# Fitting a minibinder to a DUF2787 protein

The binder covers a mixed surface of helices, strands and loops on a DUF2787 domain-containing protein from Vibrionaceae, where hydrophobic side chains lie among charged and polar ones. Every structure and every statement about binding here comes from computer prediction, not measurement.

Target: MKRELLVHGKDLALPKSLHRHLEVVLDSFSLRADINRLSVNFRDISYYHRREGLHPVEMRFERDEDNRHIWKLVFIASFSYPDEHSPNVAPELYFNFKRGWFYQPDIQGCELARPQVIDLFTSWALAFCRQLRNQHFDDISANEIRT

Starting binder: MSEEELEEGVRAFLEDPDILEVLEKVAKEEGISVEEAAEILAENAPRALFLIRLLKDGSLSSSSSSSSSFRRRLKRYVRRTLREALRARRRSRR

Predicted structure:
Amino acid sequence: MKRELLVHGKDLALPKSLHRHLEVVLDSFSLRADINRLSVNFRDISYYHRREGLHPVEMRFERDEDNRHIWKLVFIASFSYPDEHSPNVAPELYFNFKRGWFYQPDIQGCELARPQVIDLFTSWALAFCRQLRNQHFDDISANEIRT
Amino acid sequence: MSEEELEEGVRAFLEDPDILEVLEKVAKEEGISVEEAAEILAENAPRALFLIRLLKDGSLSSSSSSSSSFRRRLKRYVRRTLREALRARRRSRR
């Protein structure tokens, strides 16, 4: 079954090429019919082993209530090691489309619709799209989330 | 990103003494010019530019009151992110 992507809310849009590529990614997974929530993780494995490469990204999707082939983008999160000695990655950027909220460390959270946040997201999304198109992520996986 | 936006980002990095220091050290380590390092940072770390602009303009409220602590974390983030971008770029060549 071909899966379709919608972005929650009206504050931000994905670049068209990224939107289409994410639909291809979603369509590549074997998913249970009874699962309504999904996290997709984009990883460059060397980042975890050597602290080199691309920062991991998590995208959360939820199934549309009326159209089971439609998945809605809930949030995008980017992660990095906070410092050289941290044993785990932590969120560095968080765009929540469903809530219309933006967060990052050291800055009070704010509305997704702020011009500065829109500019940041646009730049980030273009860079991510380049990385995805060039196949720089070597581990793209889905994690089904039971309600 | 437009060419004008890239040039403005590069200028913002080069004008900040703390960021320039990081760029000089990493550029020397990696065998590239400081300007090339700034361009790679601007293209691959839009968060870094966002944070620099926030510090200059005060456009968004900070949840932290310590500017020196924030600057130290920003320098570490920039250094690490730039190195990661350069090494990823070299790994993907040819």

Mutations always name binder residues. Each round is compared with the reference, the best design so far, which is initially the starting binder.

## The binder's facing helices

Problem 1. In helix 4, F50 rests against target F102, Q104, Q116 and L120, while S92 in helix 5 has no lasting contact. Would F50W/S92R change predicted binding?

Solution. Yes, it is predicted to be much stronger, and this becomes the reference. W50 keeps most of the packing and hydrogen-bonds to the backbone of target Q116, which phenylalanine's ring cannot do. R92 forms a salt bridge with target D44 and lies against H136. Either mutation could explain the gain.

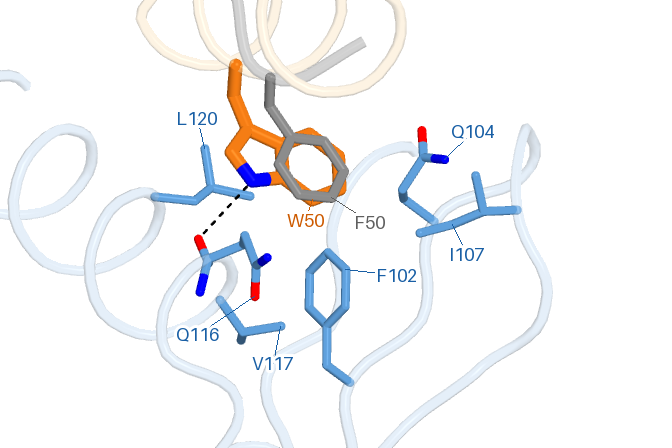
F50W among target F102, Q104, Q116 and L120, with the old side chain gray, the new one orange and target residues blue. Throughout, dashed lines are the polar contacts of just the one model drawn; only those that persist from model to model count as bonds in the text.

Problem 2. Y77 in helix 5 grazes target H55 and E92, and R92 pairs with target D44. Should we expect Y77F/R92N to boost binding?

Solution. No, expect a steep decline. No reliable bound arrangement emerges. Losing the tyrosine hydroxyl, the salt bridge or both may be responsible.

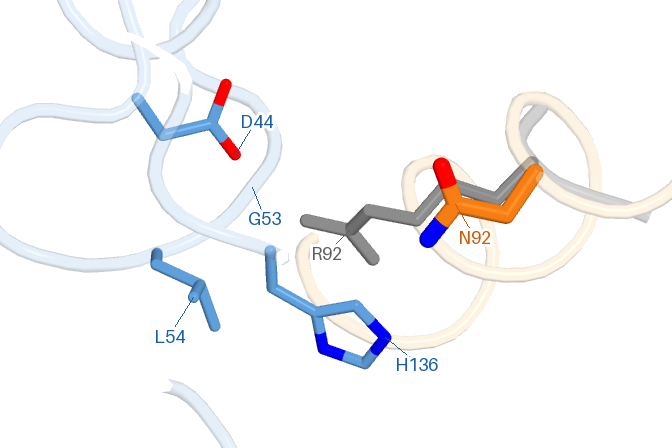
R92N beside target D44 and H136.

Problem 3. R87 in helix 5 leans on target E52, and R92 meets target D44 and H136. Would R87Y/R92L make the binder better?

Solution. Probably not; predicted binding is worse. Y87 still touches E52 and L92 lies against target N134 and H136, but the D44 salt bridge goes, as does one between binder R91 and E52. Removing two positive charges near these acids may be the cost.

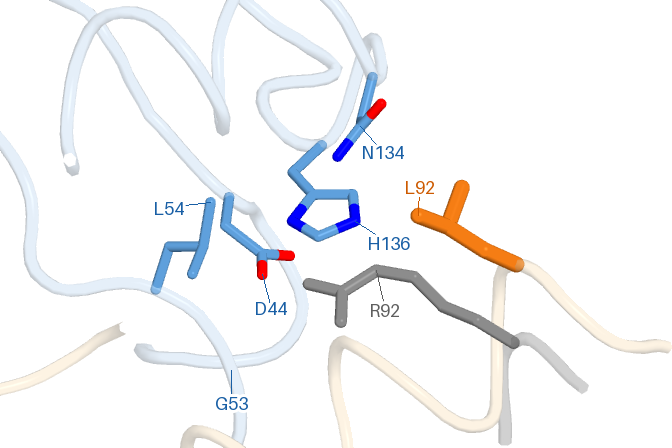
R92L near target D44, N134 and H136.

Problem 4. R73 in helix 5 forms a salt bridge with target D106, and Y77 brushes target H55 and E92. Is R73M/Y77W expected to keep, gain or lose binding?

Solution. It is likely to lose a great deal, and its placement is uncertain. Methionine cannot pair with an acid, and tryptophan may fit poorly, but the effects cannot be separated.

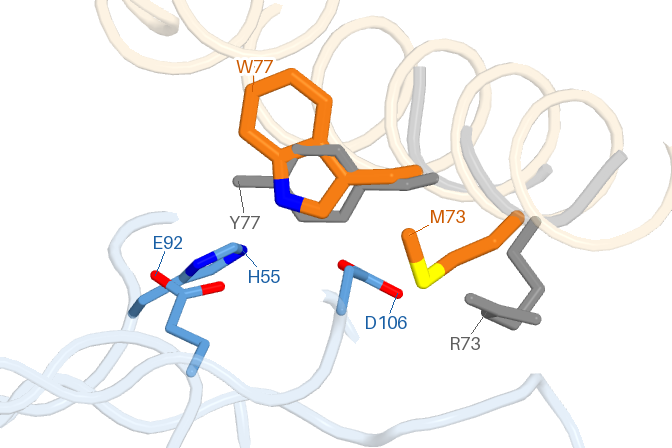
R73M/Y77W laid onto the reference pose, with target H55, E92 and D106.

Problem 5. R47 in helix 4 touches target L93, hydrogen-bonds to Q104 and the E92 backbone, and pairs with D106. R92 pairs with target D44. Would R47E/R92S bind any differently?

Solution. Yes, far more weakly by prediction, with no dependable complex. Glutamate would face two target acids, and serine cannot keep the D44 bridge, so both may contribute.

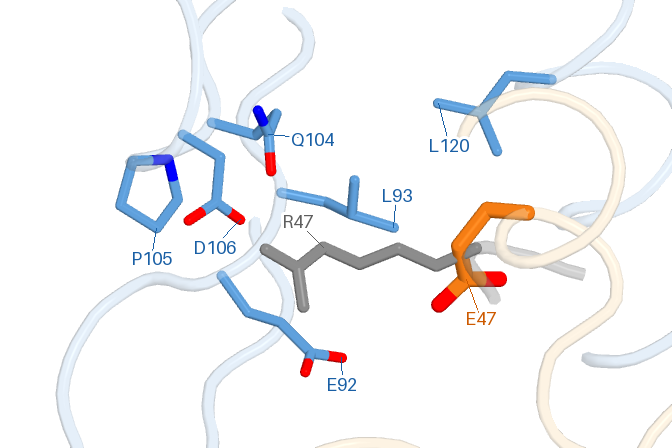
R47E laid onto the reference pose, with target E92, L93, Q104 and D106.

Problem 6. L51 in helix 4 only skims target Q104 and D106, as T81 in helix 5 does target H55. Should we expect a boost from L51Y/T81S?

Solution. No, expect a sharp fall, with the binder's position unresolved. Such light contacts do not explain it, though tyrosine might crowd the interface.

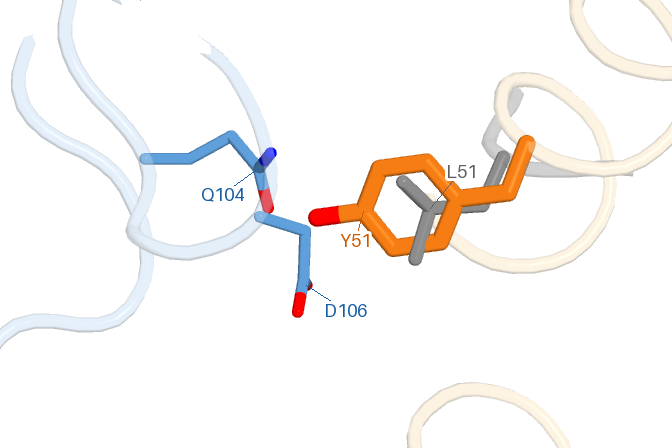
L51Y laid onto the reference pose, beside target Q104 and D106.

## The rim and the central strands

Problem 7. The backbone of E43 in helix 3 hydrogen-bonds to target R130. R91 in helix 5 hydrogen-bonds to target S46 and pairs with E52, close to the like-charged R50. Would E43Q/R91S improve the binder?

Solution. Probably not; predicted binding is far worse. Q43 hardly reaches R130, S91 has no stable partner, and binder E84 loses a backbone bond to target G53. These losses apparently outweigh any relief from repulsion.

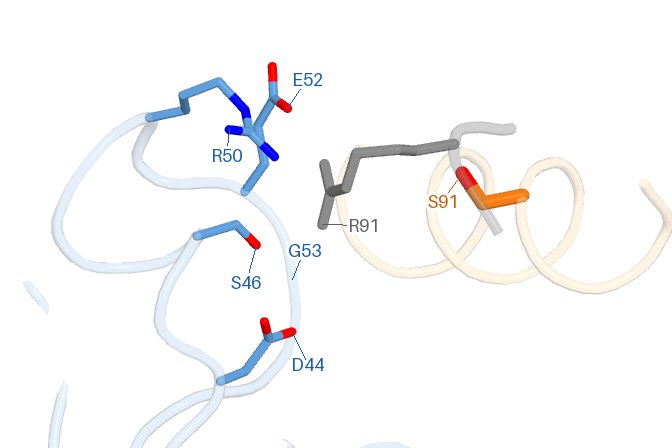
R91S near target S46, R50 and E52.

Problem 8. A88 in helix 5 sits lightly against target E52 and G53. Is A88G expected to keep, gain or lose binding?

Solution. It is likely to gain, and it becomes the reference. G88 makes the same faint contacts, so the cause is unclear. Removing the methyl group may ease the fit against this loop.

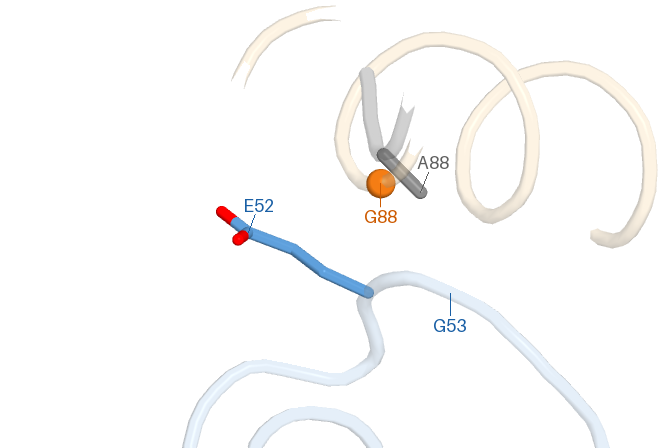
A88G beside target E52 and G53.

Problem 9. R73 pairs with target D106, and Y77 now hydrogen-bonds to target E92. Would R73K/Y77N alter predicted binding?

Solution. Yes, it is predicted to weaken. K73 keeps the salt bridge and binder L51 gains contact with target I107, but N77 loses touch with the target. Asparagine's shorter reach is a plausible cause, although lysine may share the blame.

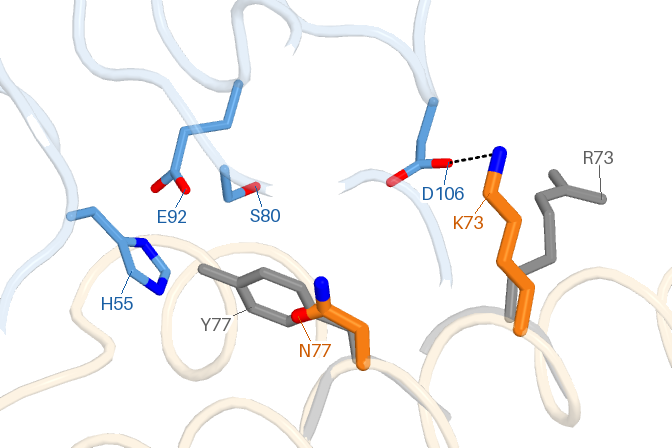
R73K/Y77N with target H55, S80, E92 and D106.

Problem 10. R47 lies against target L93 and hydrogen-bonds to Q104 and the E92 backbone. Should we expect R47E alone to boost binding?

Solution. No, expect a large decline, with no trustworthy pose. This mutation is enough by itself, probably because glutamate's side chain cannot donate those hydrogen bonds and is repelled by target E92 and D106.

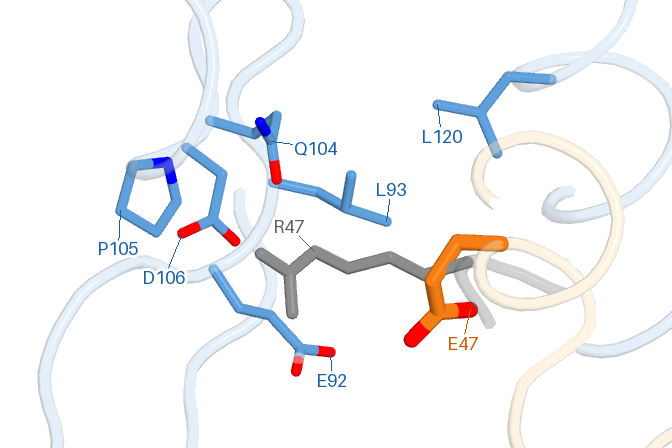
R47E laid onto the reference pose, near target E92, L93, Q104 and D106.

## Behind the contact face

Problem 11. L20 in helix 2 makes no persistent contact with the target. Would L20R make the binder better?

Solution. Probably, yes; predicted binding improves, and this becomes the reference. R20 also stays clear, but binder P46 gains packing with target A127 and R47 a salt bridge with target E92, while binder L54 leaves target Q116. The effect is presumably indirect.

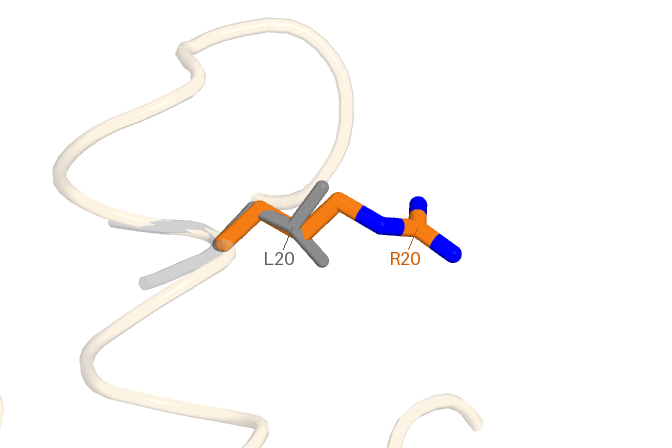
L20R, with no target residue close enough to draw.

Problem 12. Neither A85 nor L86 in helix 5 steadily touches the target. Is A85L/L86I expected to keep, gain or lose binding?

Solution. A gain is likely, and both mutations join the reference. L85 just reaches target G53 and L54, while I86 stays away. Binder N44 and S59 gain hydrogen bonds to target Q131 and Q116 respectively, and Y77 settles against target H55, suggesting a subtle reseating.

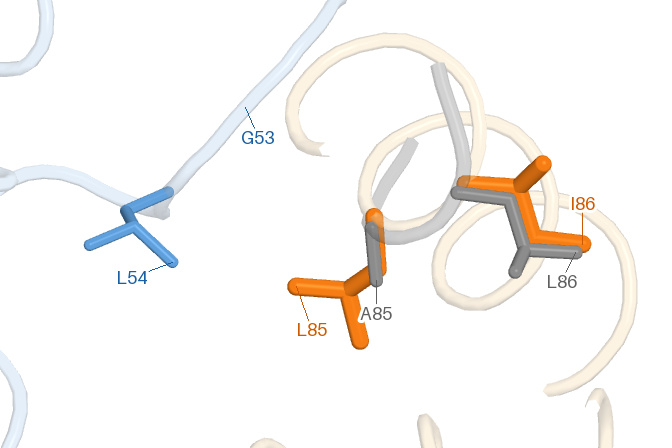
A85L/L86I near target G53 and L54.

## The binder's loop and surrounding helices

Problem 13. R47 engages target E92, L93, Q104 and D106, and loop residue S63 rests on target I107 and Q108. Would R47Q/S63K bind any differently?

Solution. No, predicted binding is essentially the same, so the reference stays. Q47 retains only L93 and Q104. K63 spreads along target P105 to Q108 and makes a backbone hydrogen bond with D106. Position 47 may tolerate a neutral donor, or K63 may compensate.

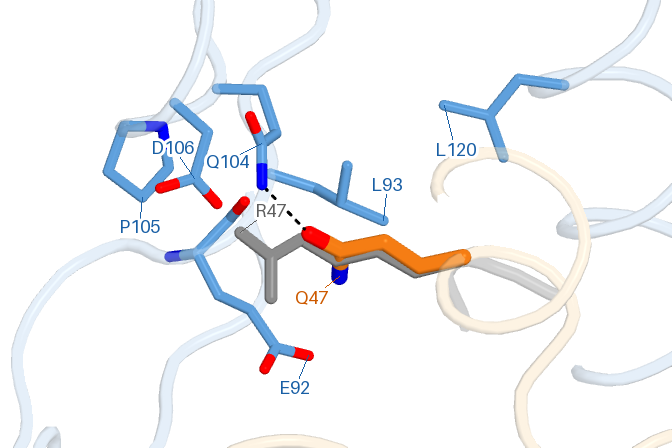
R47Q with target E92, L93, Q104 and D106.

Problem 14. A12 in helix 1 and R93 in helix 5 lack regular target partners. Should we expect a boost from A12I/R93A?

Solution. No, expect no real change, and neither is kept. Both replacements also stay off the target, which probably explains it.

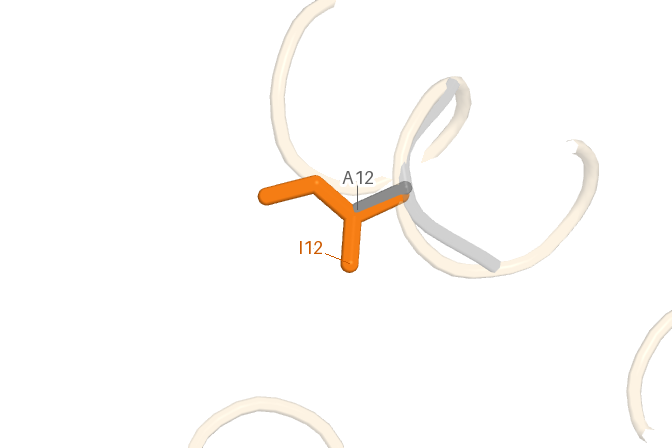
A12I, with no target residue near enough to show.

Problem 15. I52 in helix 4 has no sustained target contact. Would I52L improve the binder?

Solution. Probably not; predicted binding looks unchanged, and I52 stays. L52 is similar in size and finds no partner either. Binder S59 loses its hydrogen bond to target Q116, apparently at little cost.

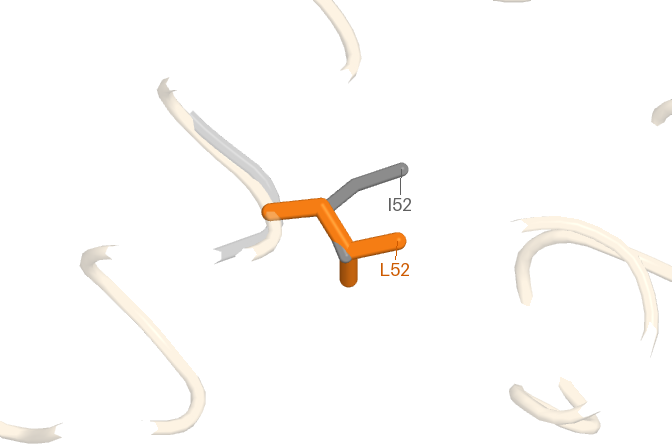
I52L, with no target residue within drawing range.

Problem 16. F70 in helix 5 lies against target D106. Is F70H expected to keep, gain or lose binding?

Solution. It is likely to keep it, and the reference stands. H70 covers the same residue, with some contact shifts at binder R47 and Y77, so either flat ring seems adequate.

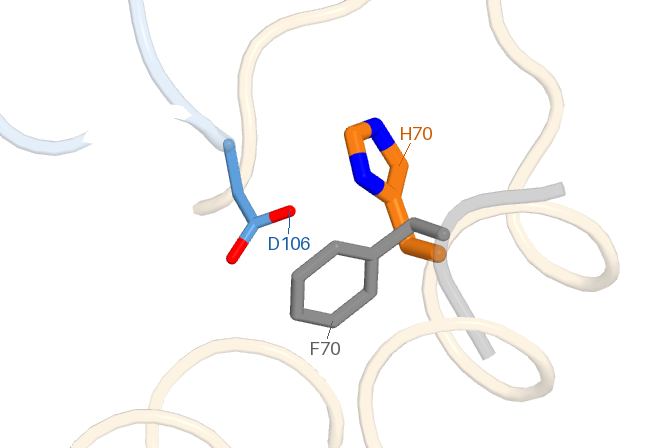
F70H beside target D106.

Problem 17. Loop residue S59 hydrogen-bonds to target Q116, and R92 pairs with target D44 and hydrogen-bonds to H136. Would S59H/R92L change predicted binding?

Solution. No, essentially not, and neither is adopted. H59 merely grazes Q116, while L92 keeps only packing against H136. The D44 bridge thus seems dispensable in this design, so R92L may not explain the decline in round 3.

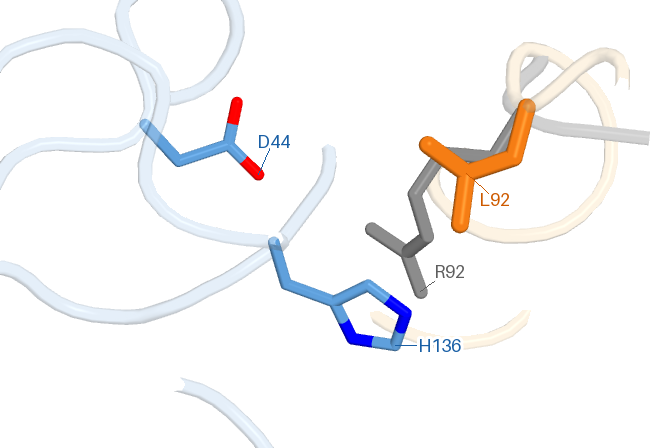
R92L near target D44 and H136.

## The whole interface

The best design comes from round 12 and carries L20R, F50W, A85L, L86I, A88G and S92R. It is predicted to bind far better than the start, with a confidently modelled interface.

Final binder: MSEEELEEGVRAFLEDPDIREVLEKVAKEEGISVEEAAEILAENAPRALWLIRLLKDGSLSSSSSSSSSFRRRLKRYVRRTLRELIRGRRRRRR

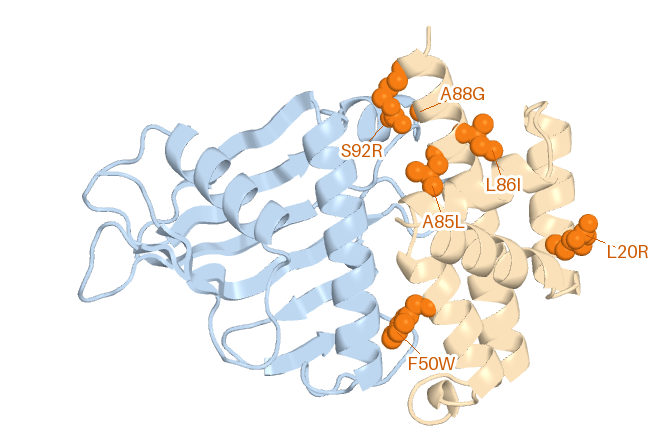
The final complex, with the target pale blue, the binder pale orange and side chains that differ from the start as orange spheres.

On helix 4, the predictions favor a large aromatic at binder position 50 against target F102 and L120, with tryptophan adding a backbone hydrogen bond. Position 47 suits a hydrogen-bond donor for target Q104: arginine, or glutamine when accompanied by S63K.

On helix 5, they favor a positive charge at 73 for target D106, tyrosine at 77 for target H55 and E92, and arginines at 87 and 91 near target E52, though these were only changed in pairs. Glycine is preferred to alanine at 88. Position 92 accepts arginine or, in the later design, leucine against target H136. R20 and the L85/I86 pair are also favored despite little direct contact.

The clearest thing to avoid is an acid at 47, facing target E92 and D106. The predictions also disfavor L51Y/T81S and the paired mutations that remove R73, Y77, R87 or R91.